The target is a bacterial sensor domain-containing protein, possibly a single domain of it: MKYSKFTRVSSALVCAVLLAGCGASDDDGGNPRSEEEALAVSDGLTVADPAVVAASDIPVFPIEKYLPKVGEDARIAAASGELIRECMAGFGFTYEPPAPSQETLDSGENGANRARRYGVSSAASAAVNGFHLPKDGLGGQQPPPGIPPMSEAENKVFIGDQDPATGVAPGDKVAGKEIPPGGCSGEAQRRLKIEPRQRMAEKINNVSFARSQENAQVKKALQEWSACMGRAGHTYKTPLDALDRLTGETPSPAELSAAKADVKCKDSVNLVGVWFAVESEIQETLIARNEEVLAQDGTSFDALVRRASEEIAKS

The starting design is a 64-residue, three-helix minibinder: FAYLYEFLFHNRGMPIETRILLVKQYLAKAENSGDKDPKSKIYIRNLKKMLKFLEKEREEIYSQ

The site combines helices and loops. Binder helix 1 lies among target residues I76–I84, Y95–P98, F158 and a proline-rich loop, Q141–P149. Helix 2 reaches target L133, F209 and L240–E249, while helix 3 runs past M150–A165 and ends near Q213. All structures and binding outcomes here are predicted, not measured. Each design mutates the incumbent, the best binder so far.

## Design 1: K49Q and Q64K

In the K49Q/Q64K variant, the binder's predicted hold on the target is stronger. In helix 3, position 49 trades a salt bridge with target D163 and contact with A165 for a faint touch on D163. Terminal residue 64 keeps its backbone hydrogen bond to target R211. The contacts do not explain the gain, but both mutations enter the incumbent.

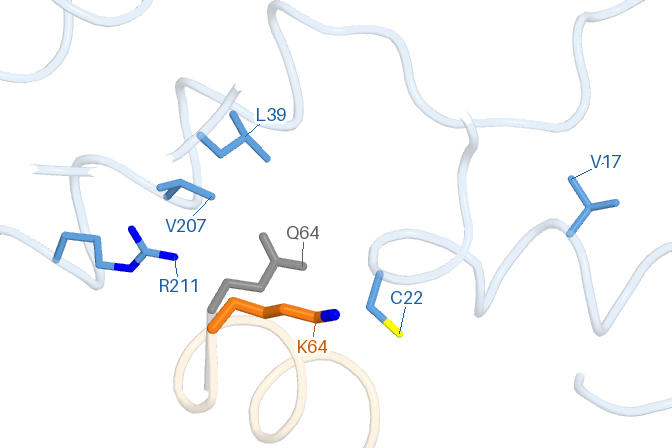
Q64K near target V207 and R211, with the old side chain gray, the new one orange and target residues blue. The close-ups each come from a single predicted structure, whose polar contacts are dashed; the discussion ignores those that don't recur across predictions.

## Design 2: Y3W and L8I

Computed scoring places Y3W/L8I far below the incumbent. In helix 1, Y3 nestles among target Y95, E96, P98, P144, I147 and P148 and hydrogen-bonds to the E96 backbone. Tryptophan keeps only P144 and I147. Position 8 has no steady contact either way, so a poor fit of the larger ring is the likelier cause.

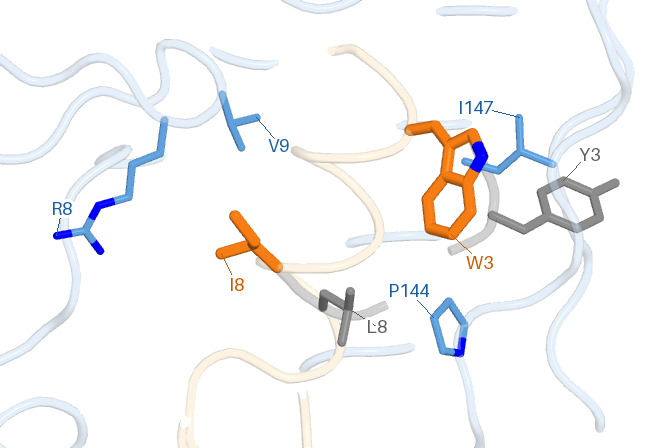
Y3W and L8I with target R8, V9, P144 and I147, the old binder overlaid on the new pose.

## Design 3: Y3Q and E6Q

Under Y3Q/E6Q, predicted affinity moves sharply downward. Q3 preserves the bond to the target's E96 backbone but rests against only P98 and P144. Nearby, Q6 keeps the glutamate's hydrogen bond to target S80 and loses the one to S185. Both the ring and the carboxylate may matter; this pair cannot separate them.

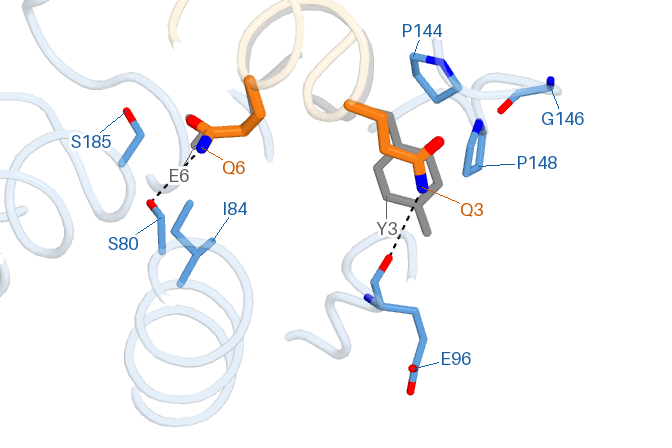
Y3Q and E6Q with target S80, I84, E96, P144 and S185.

## Design 4: H10Y and Y26L

With H10Y/Y26L, the modelled hold is much weaker. In helix 1, H10 sits against target I76 and A77, whereas tyrosine meets D73 and A77. In helix 2, Y26 hydrogen-bonds to the target's P144 backbone and leans on I147. Leucine, shorter and without a hydroxyl, does neither, which plausibly contributes.

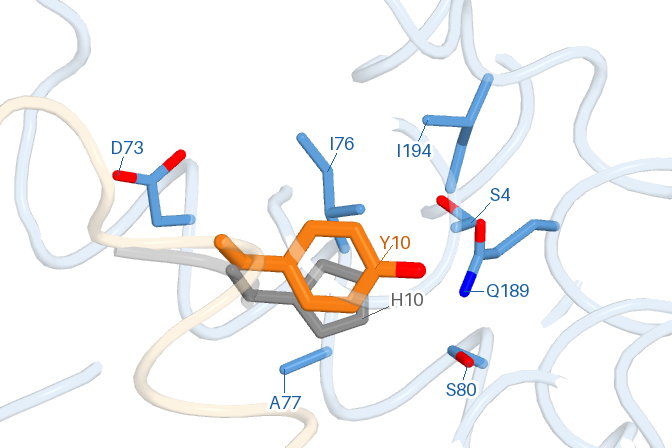
H10Y among target D73, I76, A77 and S80.

## Design 5: L22I and Y62K

Scoring predicts that L22I/Y62K is about level with the incumbent, which stays. In helix 2, I22 retains target P143 but lets go of L133. Near the end of helix 3, K62 only grazes target A210 and R211, losing tyrosine's hydrogen bond to Q213. Gains elsewhere, including a salt bridge from binder R12 to target E202, may compensate.

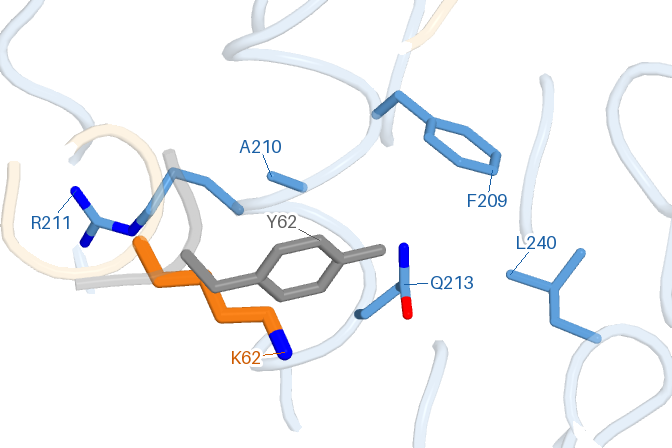
Y62K beside target A210, R211 and Q213.

## Design 6: L8N and E57D

Under L8N/E57D, computed affinity falls steeply. Position 8 still makes no steady contact, and shortening E57 in helix 3 removes only a slight touch on target Q198. Yet the pose shifts, and binder Y3 loses its bond to the target's E96 backbone. Local contacts explain little, though asparagine, a poor helix former, might unsettle helix 1.

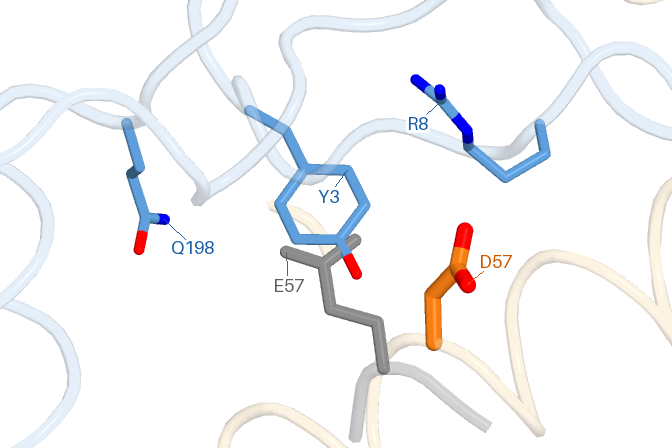
E57D with target Y3, R8 and Q198.

## Design 7: E17S and E60K

In the E17S/E60K variant, the predicted hold is weaker. Early in helix 2, E17 lies against the ring of target F209, which the shorter serine hardly reaches. Position 60, in helix 3, has no steady contact before or after. Lost packing could account for the drop, as could the shift toward positive charge.

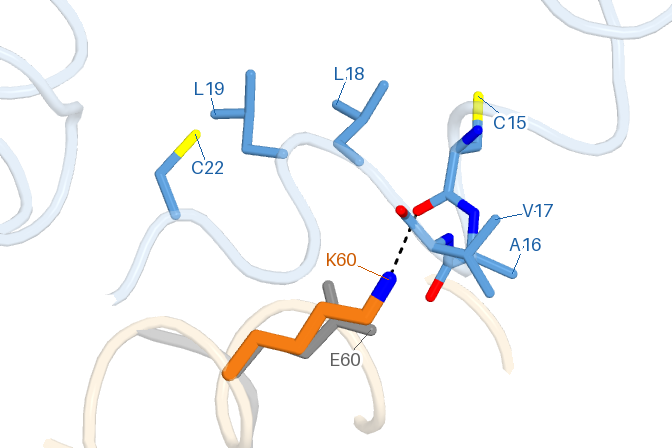
E60K with target residues C15–L19 and C22.

## Design 8: Y5F and Y43N

Computed scoring puts Y5F/Y43N roughly level with the incumbent, and neither mutation is kept. In helix 1, F5 preserves the packing against target F158 and I159 but lacks the hydroxyl that bonded to Q162. In helix 3, N43 merely brushes target I147, where tyrosine rested. Both lost interactions appear dispensable, although a new salt bridge from binder K39 to target E154 may offset them.

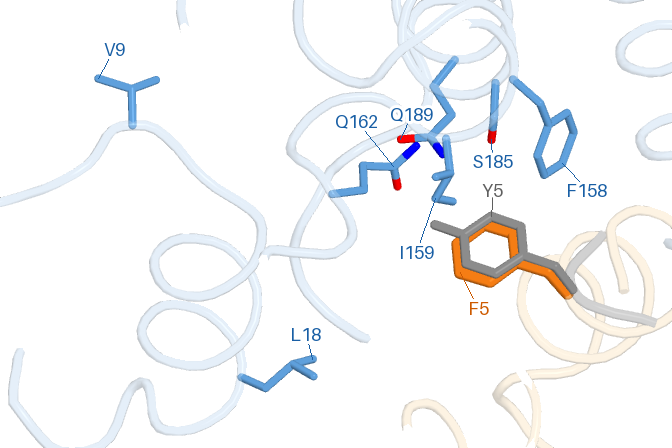
Y5F near target F158, I159 and Q162.

## Design 9: F7L and F53M

Under F7L/F53M, predicted affinity drops a long way. In helix 1, F7 lies along target Q141, Q142, P143 and P144, while leucine just skims Q141. In helix 3, position 53 loses only a marginal contact with target P164. Flat aromatic rings stack well against prolines, so F7L is the stronger suspect.

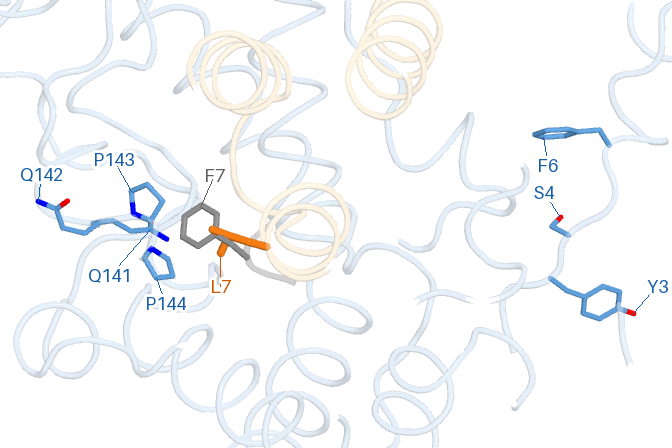
F7L beside the target's Q141–P144 loop.

## Design 10: F7K and R45Q

With F7K/R45Q, the binder's expected hold is far weaker. The pose shifts, and K7 leaves the proline-rich loop for target I194, close to the like charge of R199. In helix 3, Q45 gives up arginine's salt bridge with target E152. As with leucine, the missing ring at position 7 offers an explanation, here perhaps compounded by repulsion.

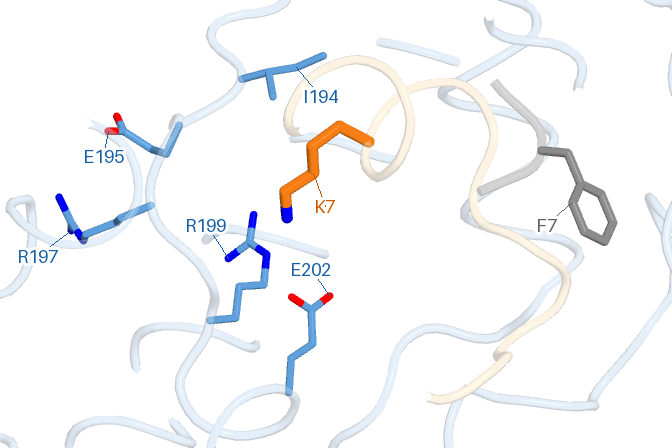
F7K with target I194, R199 and E202, the old binder overlaid on the new pose.

## Design 11: F9T and E57F

Scoring of the F9T/E57F model places it far below the incumbent. In helix 1, F9 fits against target F6, Q189 and I194, but small, branched threonine holds none of them. F57 loses glutamate's light touch on target Q198, and the pose moves. The larger loss is at position 9, suggesting that its ring helps seat the helix.

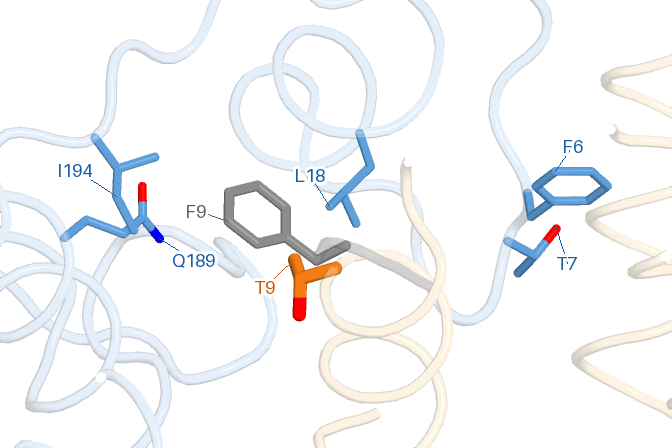
F9T with target F6, Q189 and I194.

## Design 12: H10Y and Y26W

Under H10Y/Y26W, modelled affinity moves far downward. Y10 keeps target I76 and A77, reaches I194 and hydrogen-bonds to S80. W26 lies against target P143 and P144 but loses I147 and the backbone hydrogen bond. The pose shifts, pulling binder Y3 off target E96 and P144. Extra local contacts can come at a cost elsewhere.

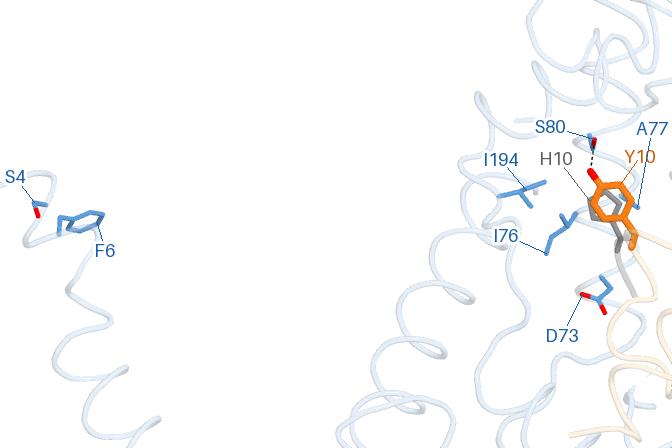
H10Y with target I76, A77, S80 and I194.

## Design 13: L8Y and F9N

In the L8Y/F9N variant, the predicted hold is much weaker. N9 loses all of phenylalanine's target partners, Y8 finds no steady one, and the pose shifts. Moving the aromatic ring one position along turns it about 100 degrees around the helix, which may be why it cannot stand in for F9.

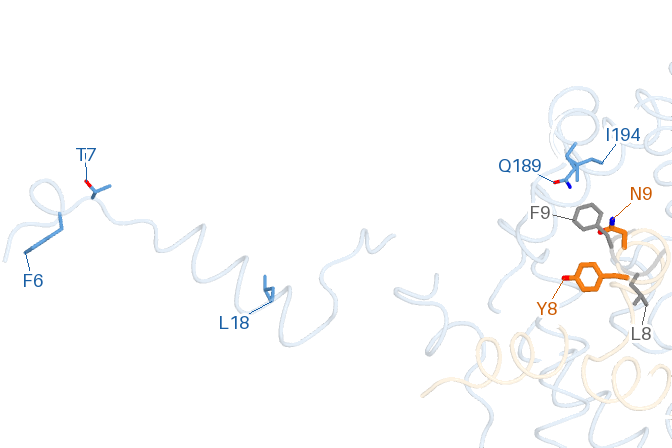
F9N and L8Y with target F6, Q189 and I194.

## Design 14: Y3W and Y26F

Computed scoring leaves Y3W/Y26F far below the incumbent. In a shifted pose, W3 touches only target P98. F26 meets target L133 and P143 but has no hydroxyl for the P144 backbone. Both tyrosines seem to suit these loops by pairing a ring with a hydrogen bond, although neither is tested alone.

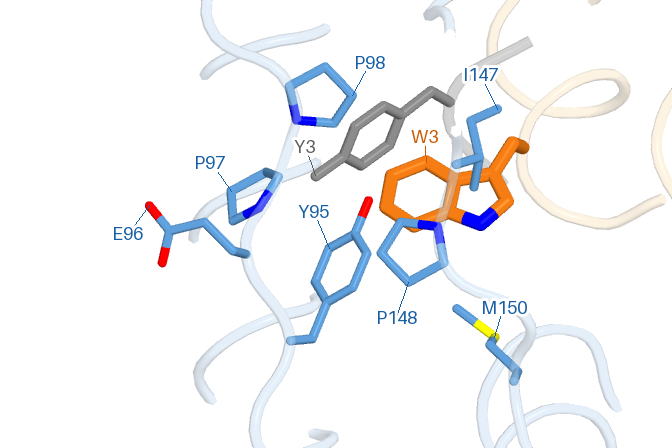
Y3W with target Y95–P98, I147 and P148.

## Design 15: P15L and I42L

Under P15L/I42L, predicted affinity moves upward. In the loop before helix 2, P15 touches only target N113, whereas leucine extends to R117, N205, N206 and F209. In helix 3, L42 keeps target N155 but loses S151 and E152, and binder R45 loses its salt bridge to E152. The broader packing of L15 is the likelier source of the gain, though it is not isolated. Both mutations join the incumbent.

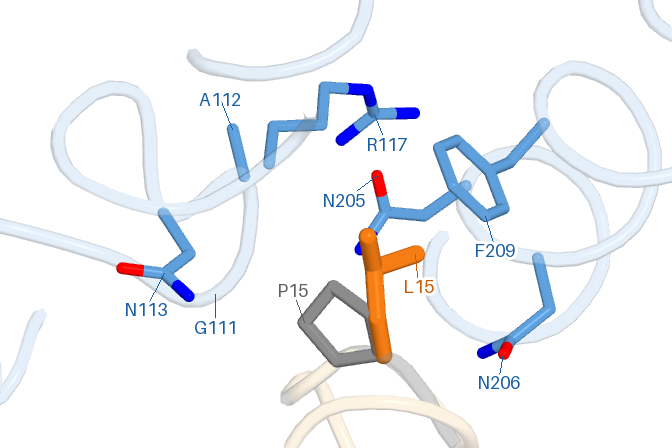
P15L among target N113, R117, N205, N206 and F209.

## Design 16: H10L and Y62E

With H10L/Y62E, the computed hold is far weaker. L10 touches target I76 and A77 just as histidine does. E62 loses the hydrogen bond to target Q213 and only grazes A210 and E214. Design 5 tolerates losing that bond, so the cause may instead be a negative charge near target E214 or the loss of histidine's polar ring.

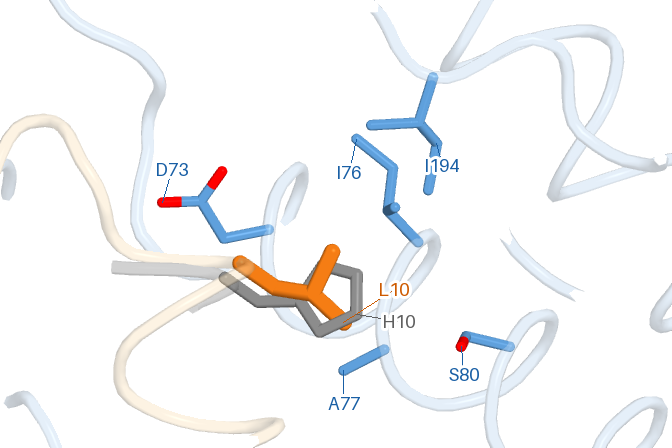
H10L beside target I76, A77 and S80.

## Design 17: Q25V and F53G

Scoring predicts Q25V/F53G to be about level with the incumbent, which is retained. In helix 2, valine abandons glutamine's contacts with target H132 and L133, including a hydrogen bond to the L133 backbone. Position 53 goes from no steady contact to a faint one with target L19. Tolerance of glycine here supports F7L as the main problem in design 9.

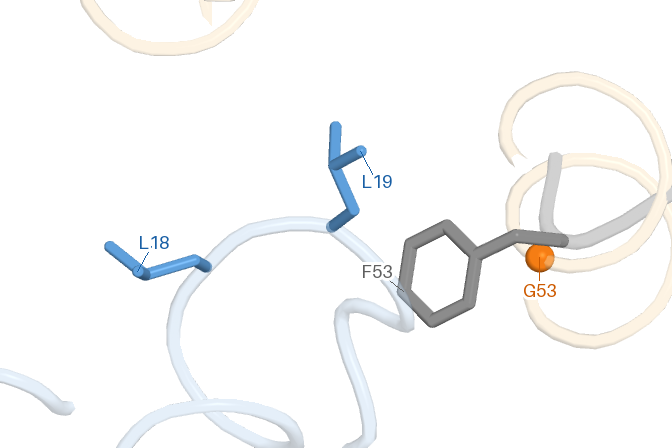
F53G near target L18 and L19.

## What the target wants

The best design overall is design 15, which carries P15L, I42L, K49Q and Q64K and has a confidently modelled interface.

Its sequence is: FAYLYEFLFHNRGMLIETRILLVKQYLAKAENSGDKDPKSKLYIRNLKQMLKFLEKEREEIYSK

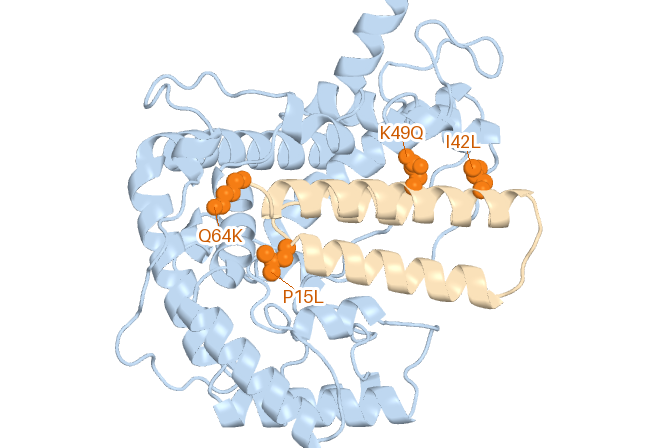
The final complex, with the target pale blue, the binder pale orange and side chains that differ from the start as orange spheres.

Because every design changes two residues, preferences at single positions are inferences. The predictions favor an aromatic face on helix 1: Y3 among the target's prolines and bonded to the E96 backbone, F7 along target Q141–P144, and F9 against target Q189 and I194. They also favor keeping binder E6 for target S80 and S185, H10 beside target I76 and A77, and Y26 for its bond to the target's P144 backbone. Around target F209, they favor leucine at binder position 15 and a long side chain at 17.

The hydroxyl of binder Y5 and the side chains at 22, 25, 43 and 53 look more negotiable, as do the salt bridges from binder R45 and K49. Position 62 accepts lysine, but glutamate is suspect. Above all, the predictions argue against removing the rings at binder positions 3, 7 and 9, enlarging Y3 to tryptophan, or giving up the hydroxyl of Y26.